# An antibody Fv at the helical and strand surface of a helix-turn-helix protein

A phenylalanine on a helix of the target, a helix-turn-helix DNA binding protein, sits at the centre of this site, with side chains from both antibody chains gathered around it. Charged helical residues flank it, and a pair of strands with a glycine-containing turn lies alongside.

Target: MAENMHTHAARDDGEDLLTTTEAASLVRISRSTLFRAVEAGKITPLRTPGGHFRFRRSDVLAMLKVGA

Starting Fv: VH: QVKLVQSGAEVKKPGASVKVSCKASGYTITDHPIAWVRQAPGQGLEWIGEIDPKKGETNYAQKFQGRATMTADTSTSTVYMELSSLRSEDTAVYYCARISKHFGFLKVWGQGTTVTVSS VL: DIQMTQSPSSLSASVGDRVTITCQASQDISHWLNWYQQKPGKAPKLLIYYADILQSGVPSRFSGSGSGTDYTFTISSLQPEDIATYYCQQSFRTPYTFGGGTKVEIK

Folding the sequences together gives this model.
């Protein structure tokens, strides 16, 4: 039986989504530097229904590897 | 290097339509939505609407719903805005501008197209 | 559509004065508010985005603040080259509407 539609895998929302402040702190950069990286396409944010940015922890850490 | 070049000035009579073109170069046009913004003489900036050239999706400000039509031709890297049933109040400079994908601001602008509607 | 109310519509100030412009949105726009400077005959220039992030190359005398529906743009010490019209623009939800503009002049 299929179903659903579902599919919807059990949510990947088990991955921690960081706020702008948390993401910037994780990699020790300013909020402005993080937003410039977003504008440059170096990291892609997610948006909450309220319009706030969220960042996948793995994507944030990956910026360190490119920047190194 | 990234550029938006618009078609030339237009003079129209009331009731006519105008179609302004905006040709993009220096980037892949499907990567960013394009906004259309106008400015009547001595007046403020007015958002008309935007088009996402990748899917042809459009959104128009309520004031222009039903009169404005935006299209894209990705093969020529060109977007178009057509405004119908022109009135003297539509006399303005019409700009296209590239929308920041994540912030929605306008940093890259076309040179503007003057449209004059007069009897 | 989200309505943006900008005030004042014009102002005159002396060089060195602090200038403040406000923008009010018809609903919460969660910091998605940008500020532009426009000089006669030119397309607008982005100064500030996301309420308070200064665009690269923009002098530090320009700043933005605010949250929710109420946003403020400030020039800490007005300079002769700051004669222009300033616009806010919300980028929370399309269509991304502008405020009515504020014309800034030197006395």
């Amino acid at each position: 039986m299929a179903e659903n539609m579902h599919t919807h895998a059990a949510r990947d929302d088990g991955e921690d989504l960081l706020t702008t402040t948390e993401a910037a702190s994780l990699v020790r950069i300013s909020r402005s530097t993080l937003f410039r990286a977003v504008e440059a396409g170096k990291i892609t944010p997610l948006r909450t229904p309220g319009g706030h940015f969220r960042f996948r922890r793995s994507d944030v850490l990956a910026m360190l590897k490119v920047g190194a | 290097q990234v550029k938006l070049v618009q078609s030339g000035a237009e003079v129209k009579k009331p009731g006519a339509s105008v179609k302004v073109s905006c040709k993009a170069s220096g980037y892949t046009i499907t990567d960013h939505p394009i906004a259309w913004v106008r400015q009547a003489p001595g007046q403020g900036l007015e958002w008309i609407g935007e088009i996402d050239p990748k899917k042809g999706e459009t959104n128009y400000a309520q004031k222009f719903q039903g009169r404005a039509t935006m299209t894209a031709d990705t093969s020529t890297s060109t977007v178009y805005m057509e405004l119908s049933s022109l009135r003297s109040e539509d006399t303005a400079v019409y700009y296209c501008a590239r929308i920041s994908k994540h912030f929605g601001f306008l940093k890259v602008w076309g040179q503007g197209t003057t449209v004059t509607v007069s009897s | 559509d989200i309505q943006m109310t900008q005030s004042p519509s014009s102002l005159s100030a002396s060089v060195g004065d602090r200038v403040t412009i406000t923008c009010q949105a018809s609903q919460d726009i969660s910091h998605w508010l940008n500020w532009y400077q426009q000089k006669p005959g030119k397309a607008p220039k982005l100064l500030i985005y996301y309420a308070d992030i200064l665009q690269s190359g923009v002098p530090s005398r320009f700043s933005g603040s605010g949250s929710g529906t109420d946003y403020t743009f400030t020039i800490s010490s007005l300079q002769p080259e700051d004669i222009a019209t300033y616009y806010c623009q919300q980028s929370f939800r399309t269509p991304y509407t502008f405020g009515g503009g504020t014309k800034v002049e030197i006395k």

The prefixes H: and L: mark the antibody's heavy and light chains, and unprefixed residues belong to the target. Numbering is sequential along each chain. All structures and outcomes here are computed predictions about the interface, and none is a measurement.

In the starting design, that phenylalanine, Phe35, meets H:Phe103, L:Tyr50 and L:Ile53. CDR-H3 also covers Val38, Glu39 and Pro45, CDR-L2 reaches Arg31 and Arg36, and CDR-L1 faces the strands and turn. Each variant is made from the best design so far and compared with it.

## CDR-L2 and the adjoining framework

The framework change L:Y49F leaves the modelled interface about the same, and the starting design is kept. L:Tyr49 only grazes Phe35, Arg36 and Glu39, while phenylalanine retains a light touch on Phe35. The hydroxyl appears to contribute little here.

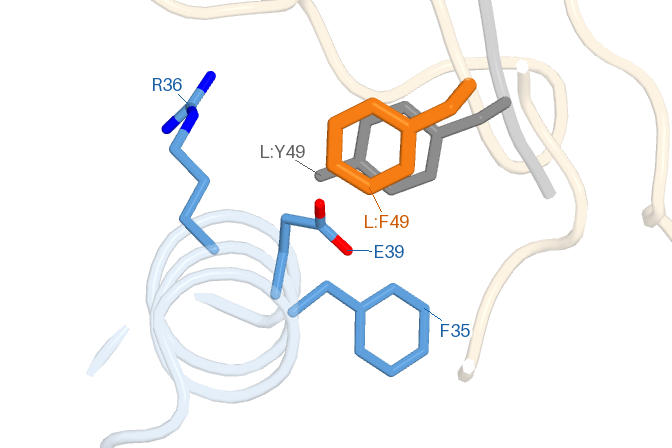
L:Y49F beside Phe35, Arg36 and Glu39, with the old side chain in gray, the new one in orange and target residues in blue. Only one of the repeated predictions is pictured each time, with dashes for its possible hydrogen bonds; the text counts only contacts that most of the models share.

Combining L:Y49E with L:D52N gives a large predicted loss. The variant has no reliable bound pose, so its contacts cannot be read. Asparagine lacks the charge that lets L:Asp52 form a salt bridge with Arg31, and the new glutamate could be repelled by Glu39. Either change may be responsible.

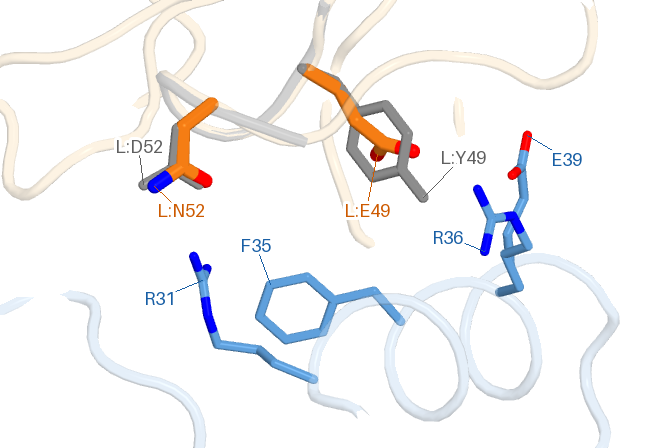
L:Y49E and L:D52N laid onto the earlier design's pose, with Arg31, Phe35, Arg36 and Glu39.

L:D52G alone is strongly disfavored by the calculation, which again cannot place the antibody with confidence. Glycine removes the carboxylate paired with Arg31 and may loosen the loop. The result suggests that the salt bridge helps fix the binding orientation.

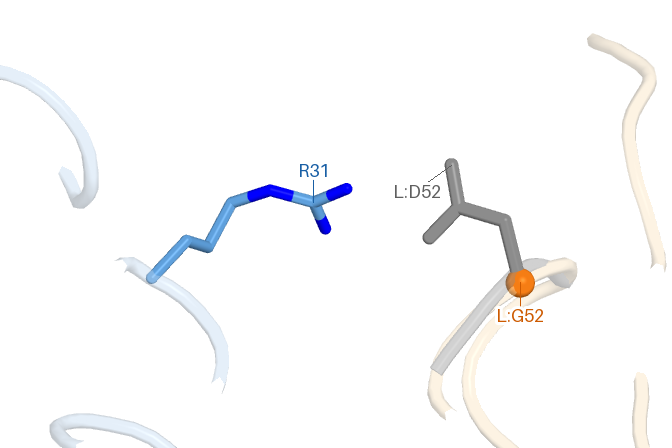
L:D52G laid onto the earlier design's pose, with Arg31.

With L:D52Y, the modelled interface deteriorates sharply and no dependable pose emerges. Tyrosine can stack against an arginine, but it offers Arg31 no negative charge. Since a large side chain fails as glycine does, charge probably matters more here than filling space.

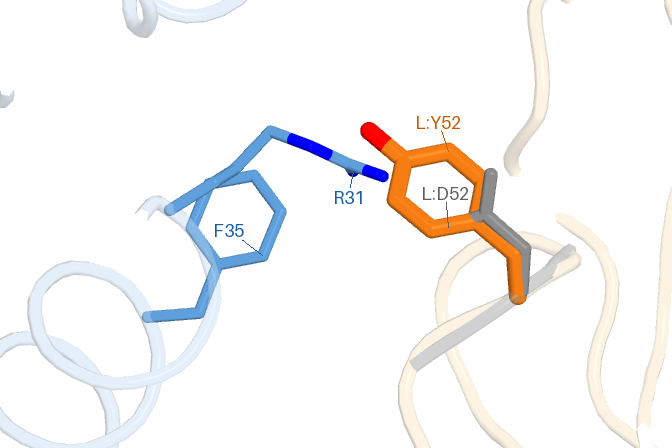
L:D52Y laid onto the earlier design's pose, with Arg31 and Phe35.

## CDR-L1 and the strand turn

L:S30V is favored by the calculation and becomes the best design so far. L:Ser30 forms a hydrogen bond to the backbone of Gly50, whereas valine rests against His52. A hydrogen bond at an interface edge competes with water, so a small nonpolar contact with the histidine ring may be worth more.

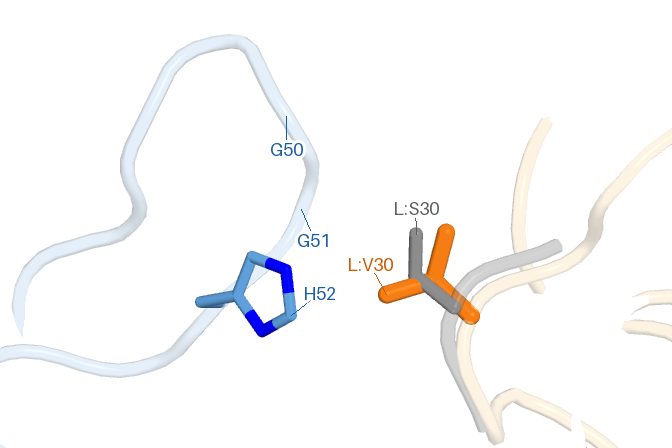
L:S30V beside Gly50, Gly51 and His52.

## Side chains around Phe35 and Glu39

The variant carrying L:Y49I and L:Y50E is predicted to bind much more weakly, and its pose shifts. Isoleucine loses the slight contacts of L:Tyr49 with Phe35 and Arg36. Glutamate still lies against Phe35, but a carboxylate is probably a poorer partner for that ring than tyrosine. The two effects cannot be separated.

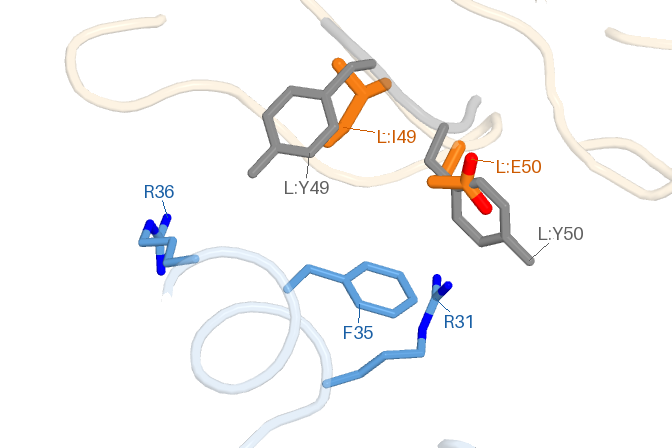
L:Y50E and L:Y49I beside Arg31, Phe35 and Arg36.

In CDR-H3, H:F103Q with H:F105Y produces a predicted loss. H:Phe103 spans Phe35, Val38, Glu39 and Phe53. Glutamine keeps contact with both rings and adds a hydrogen bond to the Phe35 backbone, but gives up Val38 and Glu39. H:Tyr105 lies against Glu39 as the phenylalanine did. Elsewhere, H:His102 gains a backbone hydrogen bond to Arg47 and contact with Phe53, and L:Tyr49 settles onto Phe35. These additions may not offset the reduced hydrophobic coverage, although neither change is tested alone.

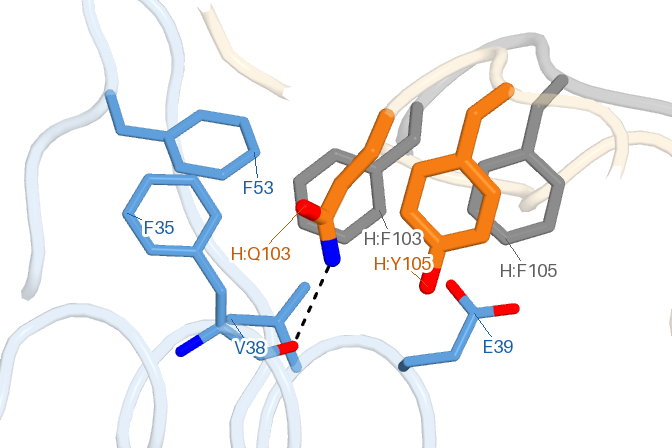
H:F103Q and H:F105Y beside Phe35, Val38, Glu39 and Phe53.

When H:F105H is paired with L:H31E, the modelled interface improves, and both changes are carried forward. H:His105 preserves the packing on Glu39 and adds a hydrogen bond, which phenylalanine cannot offer a carboxylate. Neither L:His31 nor L:Glu31 holds a steady target contact, though the added negative charge could suit this arginine-rich site. The gain can be credited only to the pair.

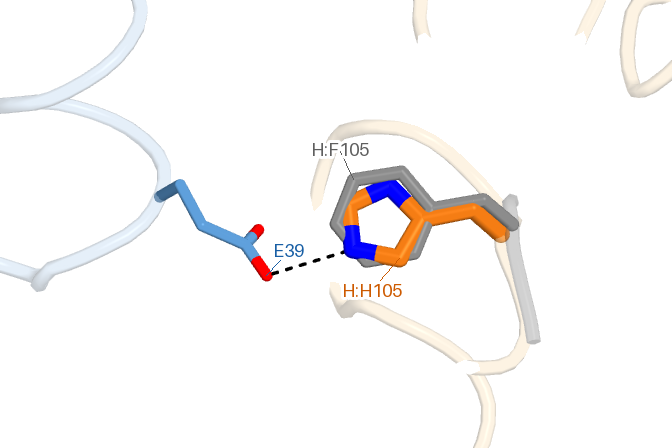
H:F105H beside Glu39.

H:F103W together with L:L54A is heavily disfavored by the calculation. Tryptophan still covers Phe35, Val38 and Phe53 but no longer meets Glu39, and a hydrogen bond from H:Ser100 to Glu39 disappears. L:Ala54 lacks the backbone hydrogen bond that L:Leu54 makes to Arg36. Alanine has the same backbone groups, so that loss implies a local displacement, which either the bulkier ring or the shortened side chain might cause.

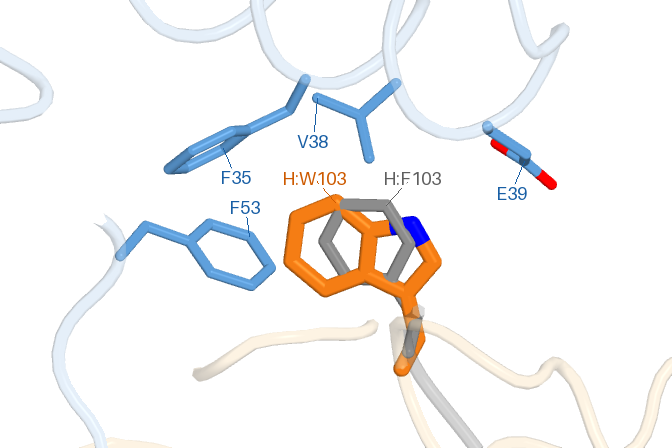
H:F103W beside Phe35, Val38, Glu39 and Phe53.

## CDR-L2 along the helix

Repeated on the current design, L:D52G again brings a large predicted loss and an unresolved pose. The contacts gained at His52 and Glu39 apparently cannot stand in for the salt bridge to Arg31.

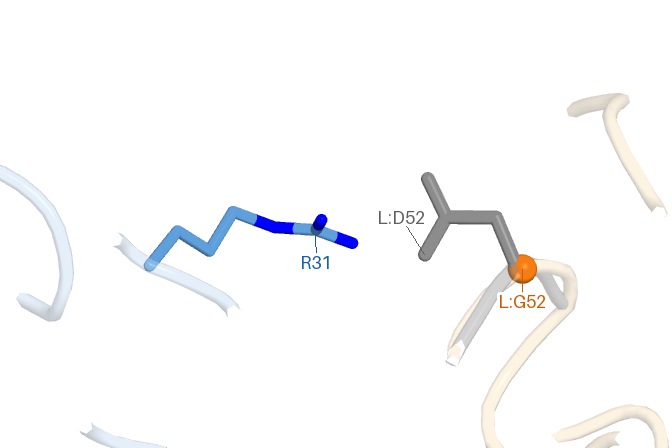
L:D52G laid onto the earlier design's pose, with Arg31.

At the next position, L:I53H is predicted to weaken binding greatly. L:Ile53 nestles against Ser32, Phe35 and Arg36, whereas the histidine variant yields no trustworthy pose. A flat, polar ring may fit poorly where a branched aliphatic side chain meets the helix.

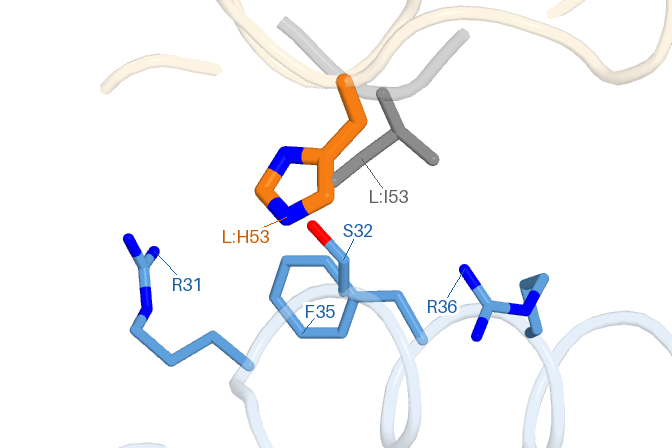
L:I53H beside Arg31, Ser32, Phe35 and Arg36.

## The CDR3 loops and the wider light-chain face

The modelled interface deteriorates markedly with H:S100Y and L:F92D. Tyrosine trades the hydrogen bond of H:Ser100 for a glancing contact with Glu39. L:Phe92 only brushes Arg47, Gly50 and Gly51, while aspartate forms a salt bridge with Arg47. The pose shifts, bringing H:His102 onto Phe53 and taking L:Trp32 off Gly51. That displacement may cost more than the new charge pair returns, but it cannot be assigned to one change.

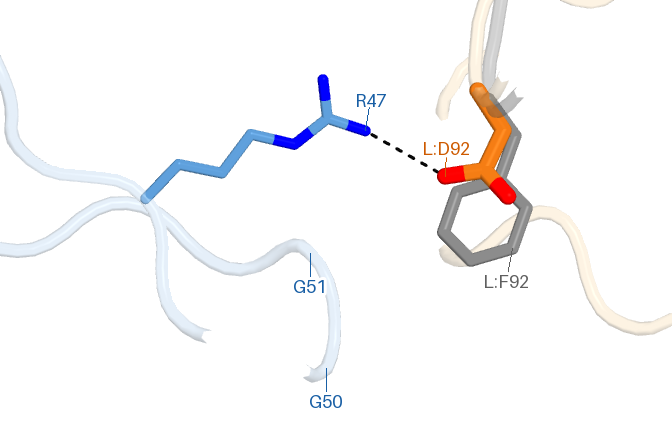
L:F92D beside Arg47, Gly50 and Gly51.

H:H32Y with L:I53V gives neither a clear predicted gain nor a loss, and is not retained. Position H:32, in CDR-H1, has no persistent target contact with either side chain. Valine keeps Phe35 and Arg36 but loses Ser32. L:Tyr49 gains packing on Glu39 and L:Tyr50 on Phe53, while H:Ser100 loses its hydrogen bond to Glu39. At least in this pairing, a smaller branched residue seems acceptable at L:53.

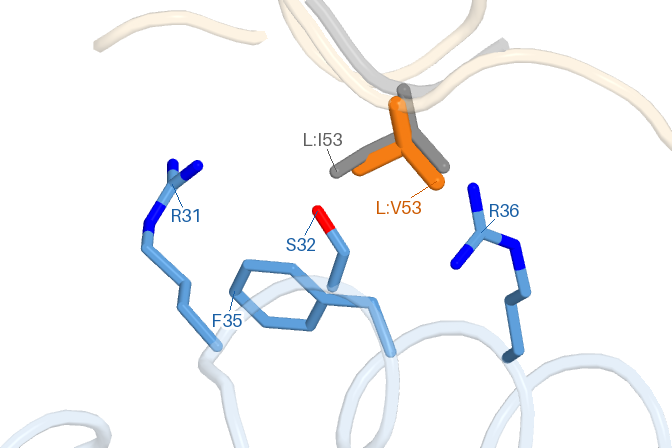
L:I53V beside Arg31, Ser32, Phe35 and Arg36.

L:V30S and L:E31H, which restore the starting CDR-L1, incur a large predicted loss. Serine gives up the contact with His52 without recovering its hydrogen bond to Gly50, and L:His31 just reaches Arg31. This agrees with the earlier benefit of valine. Because H:His105 is still present, the result also leaves room for a contribution from L:Glu31, perhaps through longer-range attraction to Arg31.

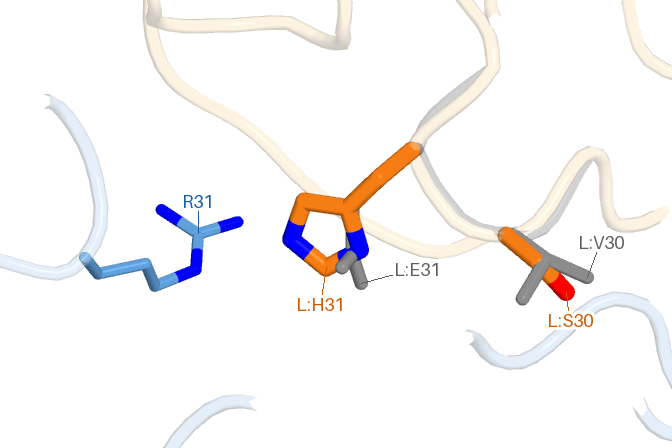
L:V30S and L:E31H near Arg31, with the old binder laid onto the new pose.

The calculation strongly disfavors L:D52F combined with L:F92T. L:Phe52 lies against Arg31 and Phe35 in place of the salt bridge, and L:Thr92 loses the faint contacts at the turn. L:Trp32 also leaves Gly51, and L:Ile53 leaves Ser32. Although the threonine may share the cost, the result matches the other replacements of L:Asp52.

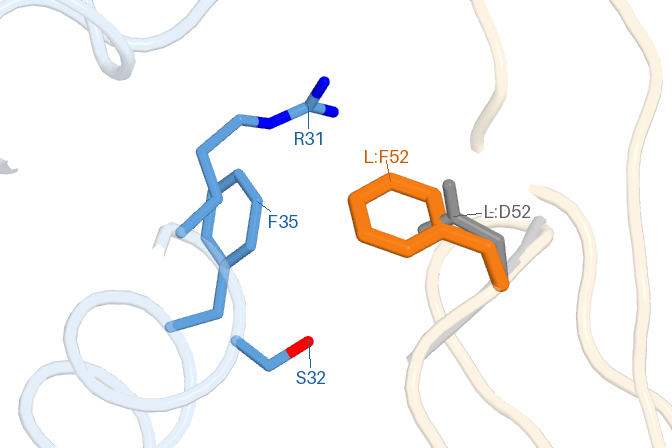
L:D52F beside Arg31, Ser32 and Phe35, with the old binder laid onto the new pose.

L:Y49K is predicted to bind far more weakly. Lysine converts the marginal contacts of L:Tyr49 into a salt bridge with Glu39, but the hydrogen bonds from H:Ser100 to Glu39 and from the L:Leu54 backbone to Arg36 are lost. Since phenylalanine is tolerated here, the ring may support the surrounding loops in a way that a flexible, charged chain cannot.

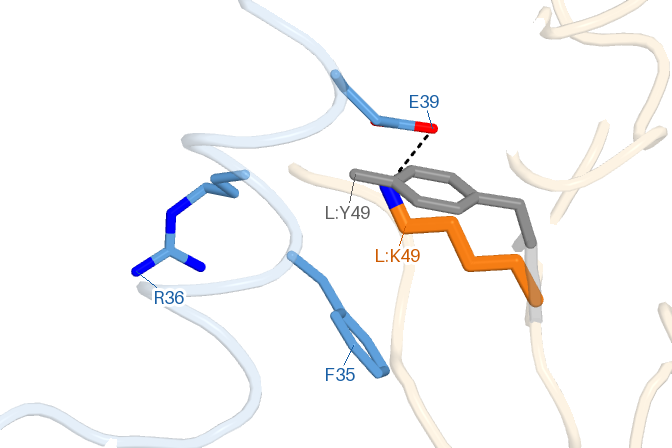
L:Y49K beside Phe35, Arg36 and Glu39.

## The Arg47 strand and the neighbouring helix

L:W32Y yields a large predicted gain and becomes the best design so far. L:Trp32 packs against Arg47, Gly51 and Phe53, with a hydrogen bond to the Gly51 backbone. Tyrosine preserves that bond and the packing on Gly51 and Phe53, while its contact with Arg47 becomes a hydrogen bond. In addition, H:His102 gains a backbone hydrogen bond to Arg47, L:Tyr49 meets Glu39, and L:Tyr50 reaches Phe53. The smaller ring plausibly lets both chains seat more closely, and its hydroxyl can both donate and accept hydrogen bonds.

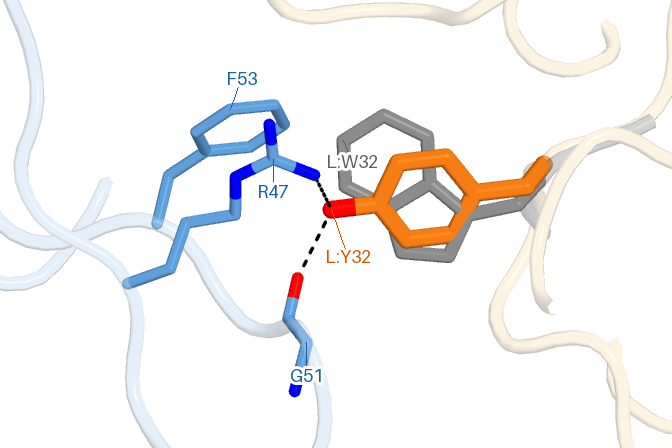
L:W32Y beside Arg47, Gly51 and Phe53.

In this background, L:I53H is once more strongly disfavored by the calculation. L:Ile53 lies against Phe35 and Arg36, and with histidine the pose is again uncertain. Better contacts at the strands do not appear to relax the preference for an aliphatic side chain at the helix.

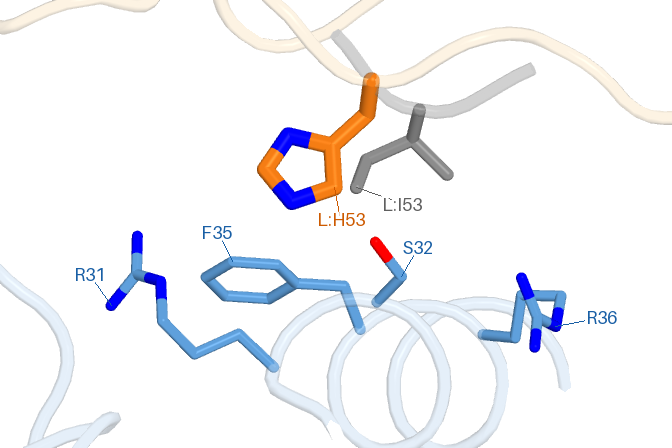
L:I53H beside Arg31, Ser32, Phe35 and Arg36.

## The resulting interface

The best design overall carries H:F105H, L:S30V, L:H31E and L:W32Y. It has a confidently modelled interface and a large predicted gain over the starting Fv.

Final Fv: VH: QVKLVQSGAEVKKPGASVKVSCKASGYTITDHPIAWVRQAPGQGLEWIGEIDPKKGETNYAQKFQGRATMTADTSTSTVYMELSSLRSEDTAVYYCARISKHFGHLKVWGQGTTVTVSS VL: DIQMTQSPSSLSASVGDRVTITCQASQDIVEYLNWYQQKPGKAPKLLIYYADILQSGVPSRFSGSGSGTDYTFTISSLQPEDIATYYCQQSFRTPYTFGGGTKVEIK

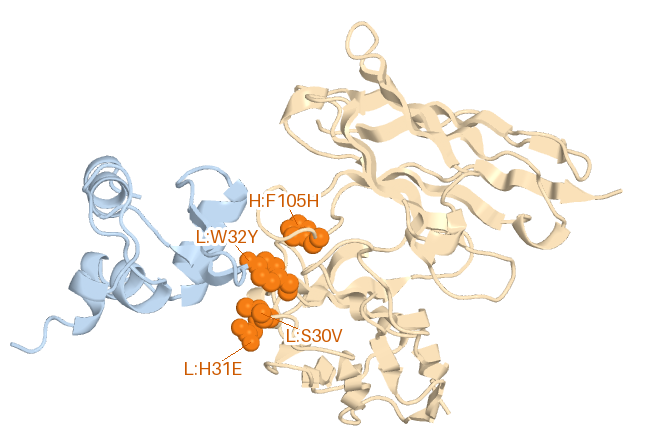
The whole final complex, with the target in pale blue, the binder in pale orange and the side chains that differ from the start as orange spheres.

Along the helix, the predictions favor aspartate at L:52 opposite Arg31 and a branched aliphatic residue at L:53 against Phe35 and Arg36. They also favor keeping H:Phe103 and L:Tyr50 over Phe35 and Phe53, an aromatic ring at L:49, and the L:Leu54 backbone contact with Arg36, although H:103, L:50 and L:54 are changed only in pairs. Glu39 appears well served by neutral hydrogen-bond donors, H:Ser100 and H:His105.

At the strands, the predictions favor tyrosine at L:32, bonding to Arg47 and the Gly51 backbone, and valine at L:30 against His52. H:Lys101 and H:His102 add backbone hydrogen bonds to Arg47, with H:His102 also covering Val38, Pro45 and Phe53, and L:Phe92 rests on Gly50. L:Glu31 accompanies the favored designs without a direct contact, so its role remains uncertain.

The calculations argue against removing the charge at L:52, placing histidine at L:53, or exchanging the rings around Phe35 for polar or charged side chains. They also caution against adding a salt bridge at the expense of existing contacts, since the variants that gain one at Glu39 or Arg47 both disturb other parts of the interface and are predicted to bind much more weakly.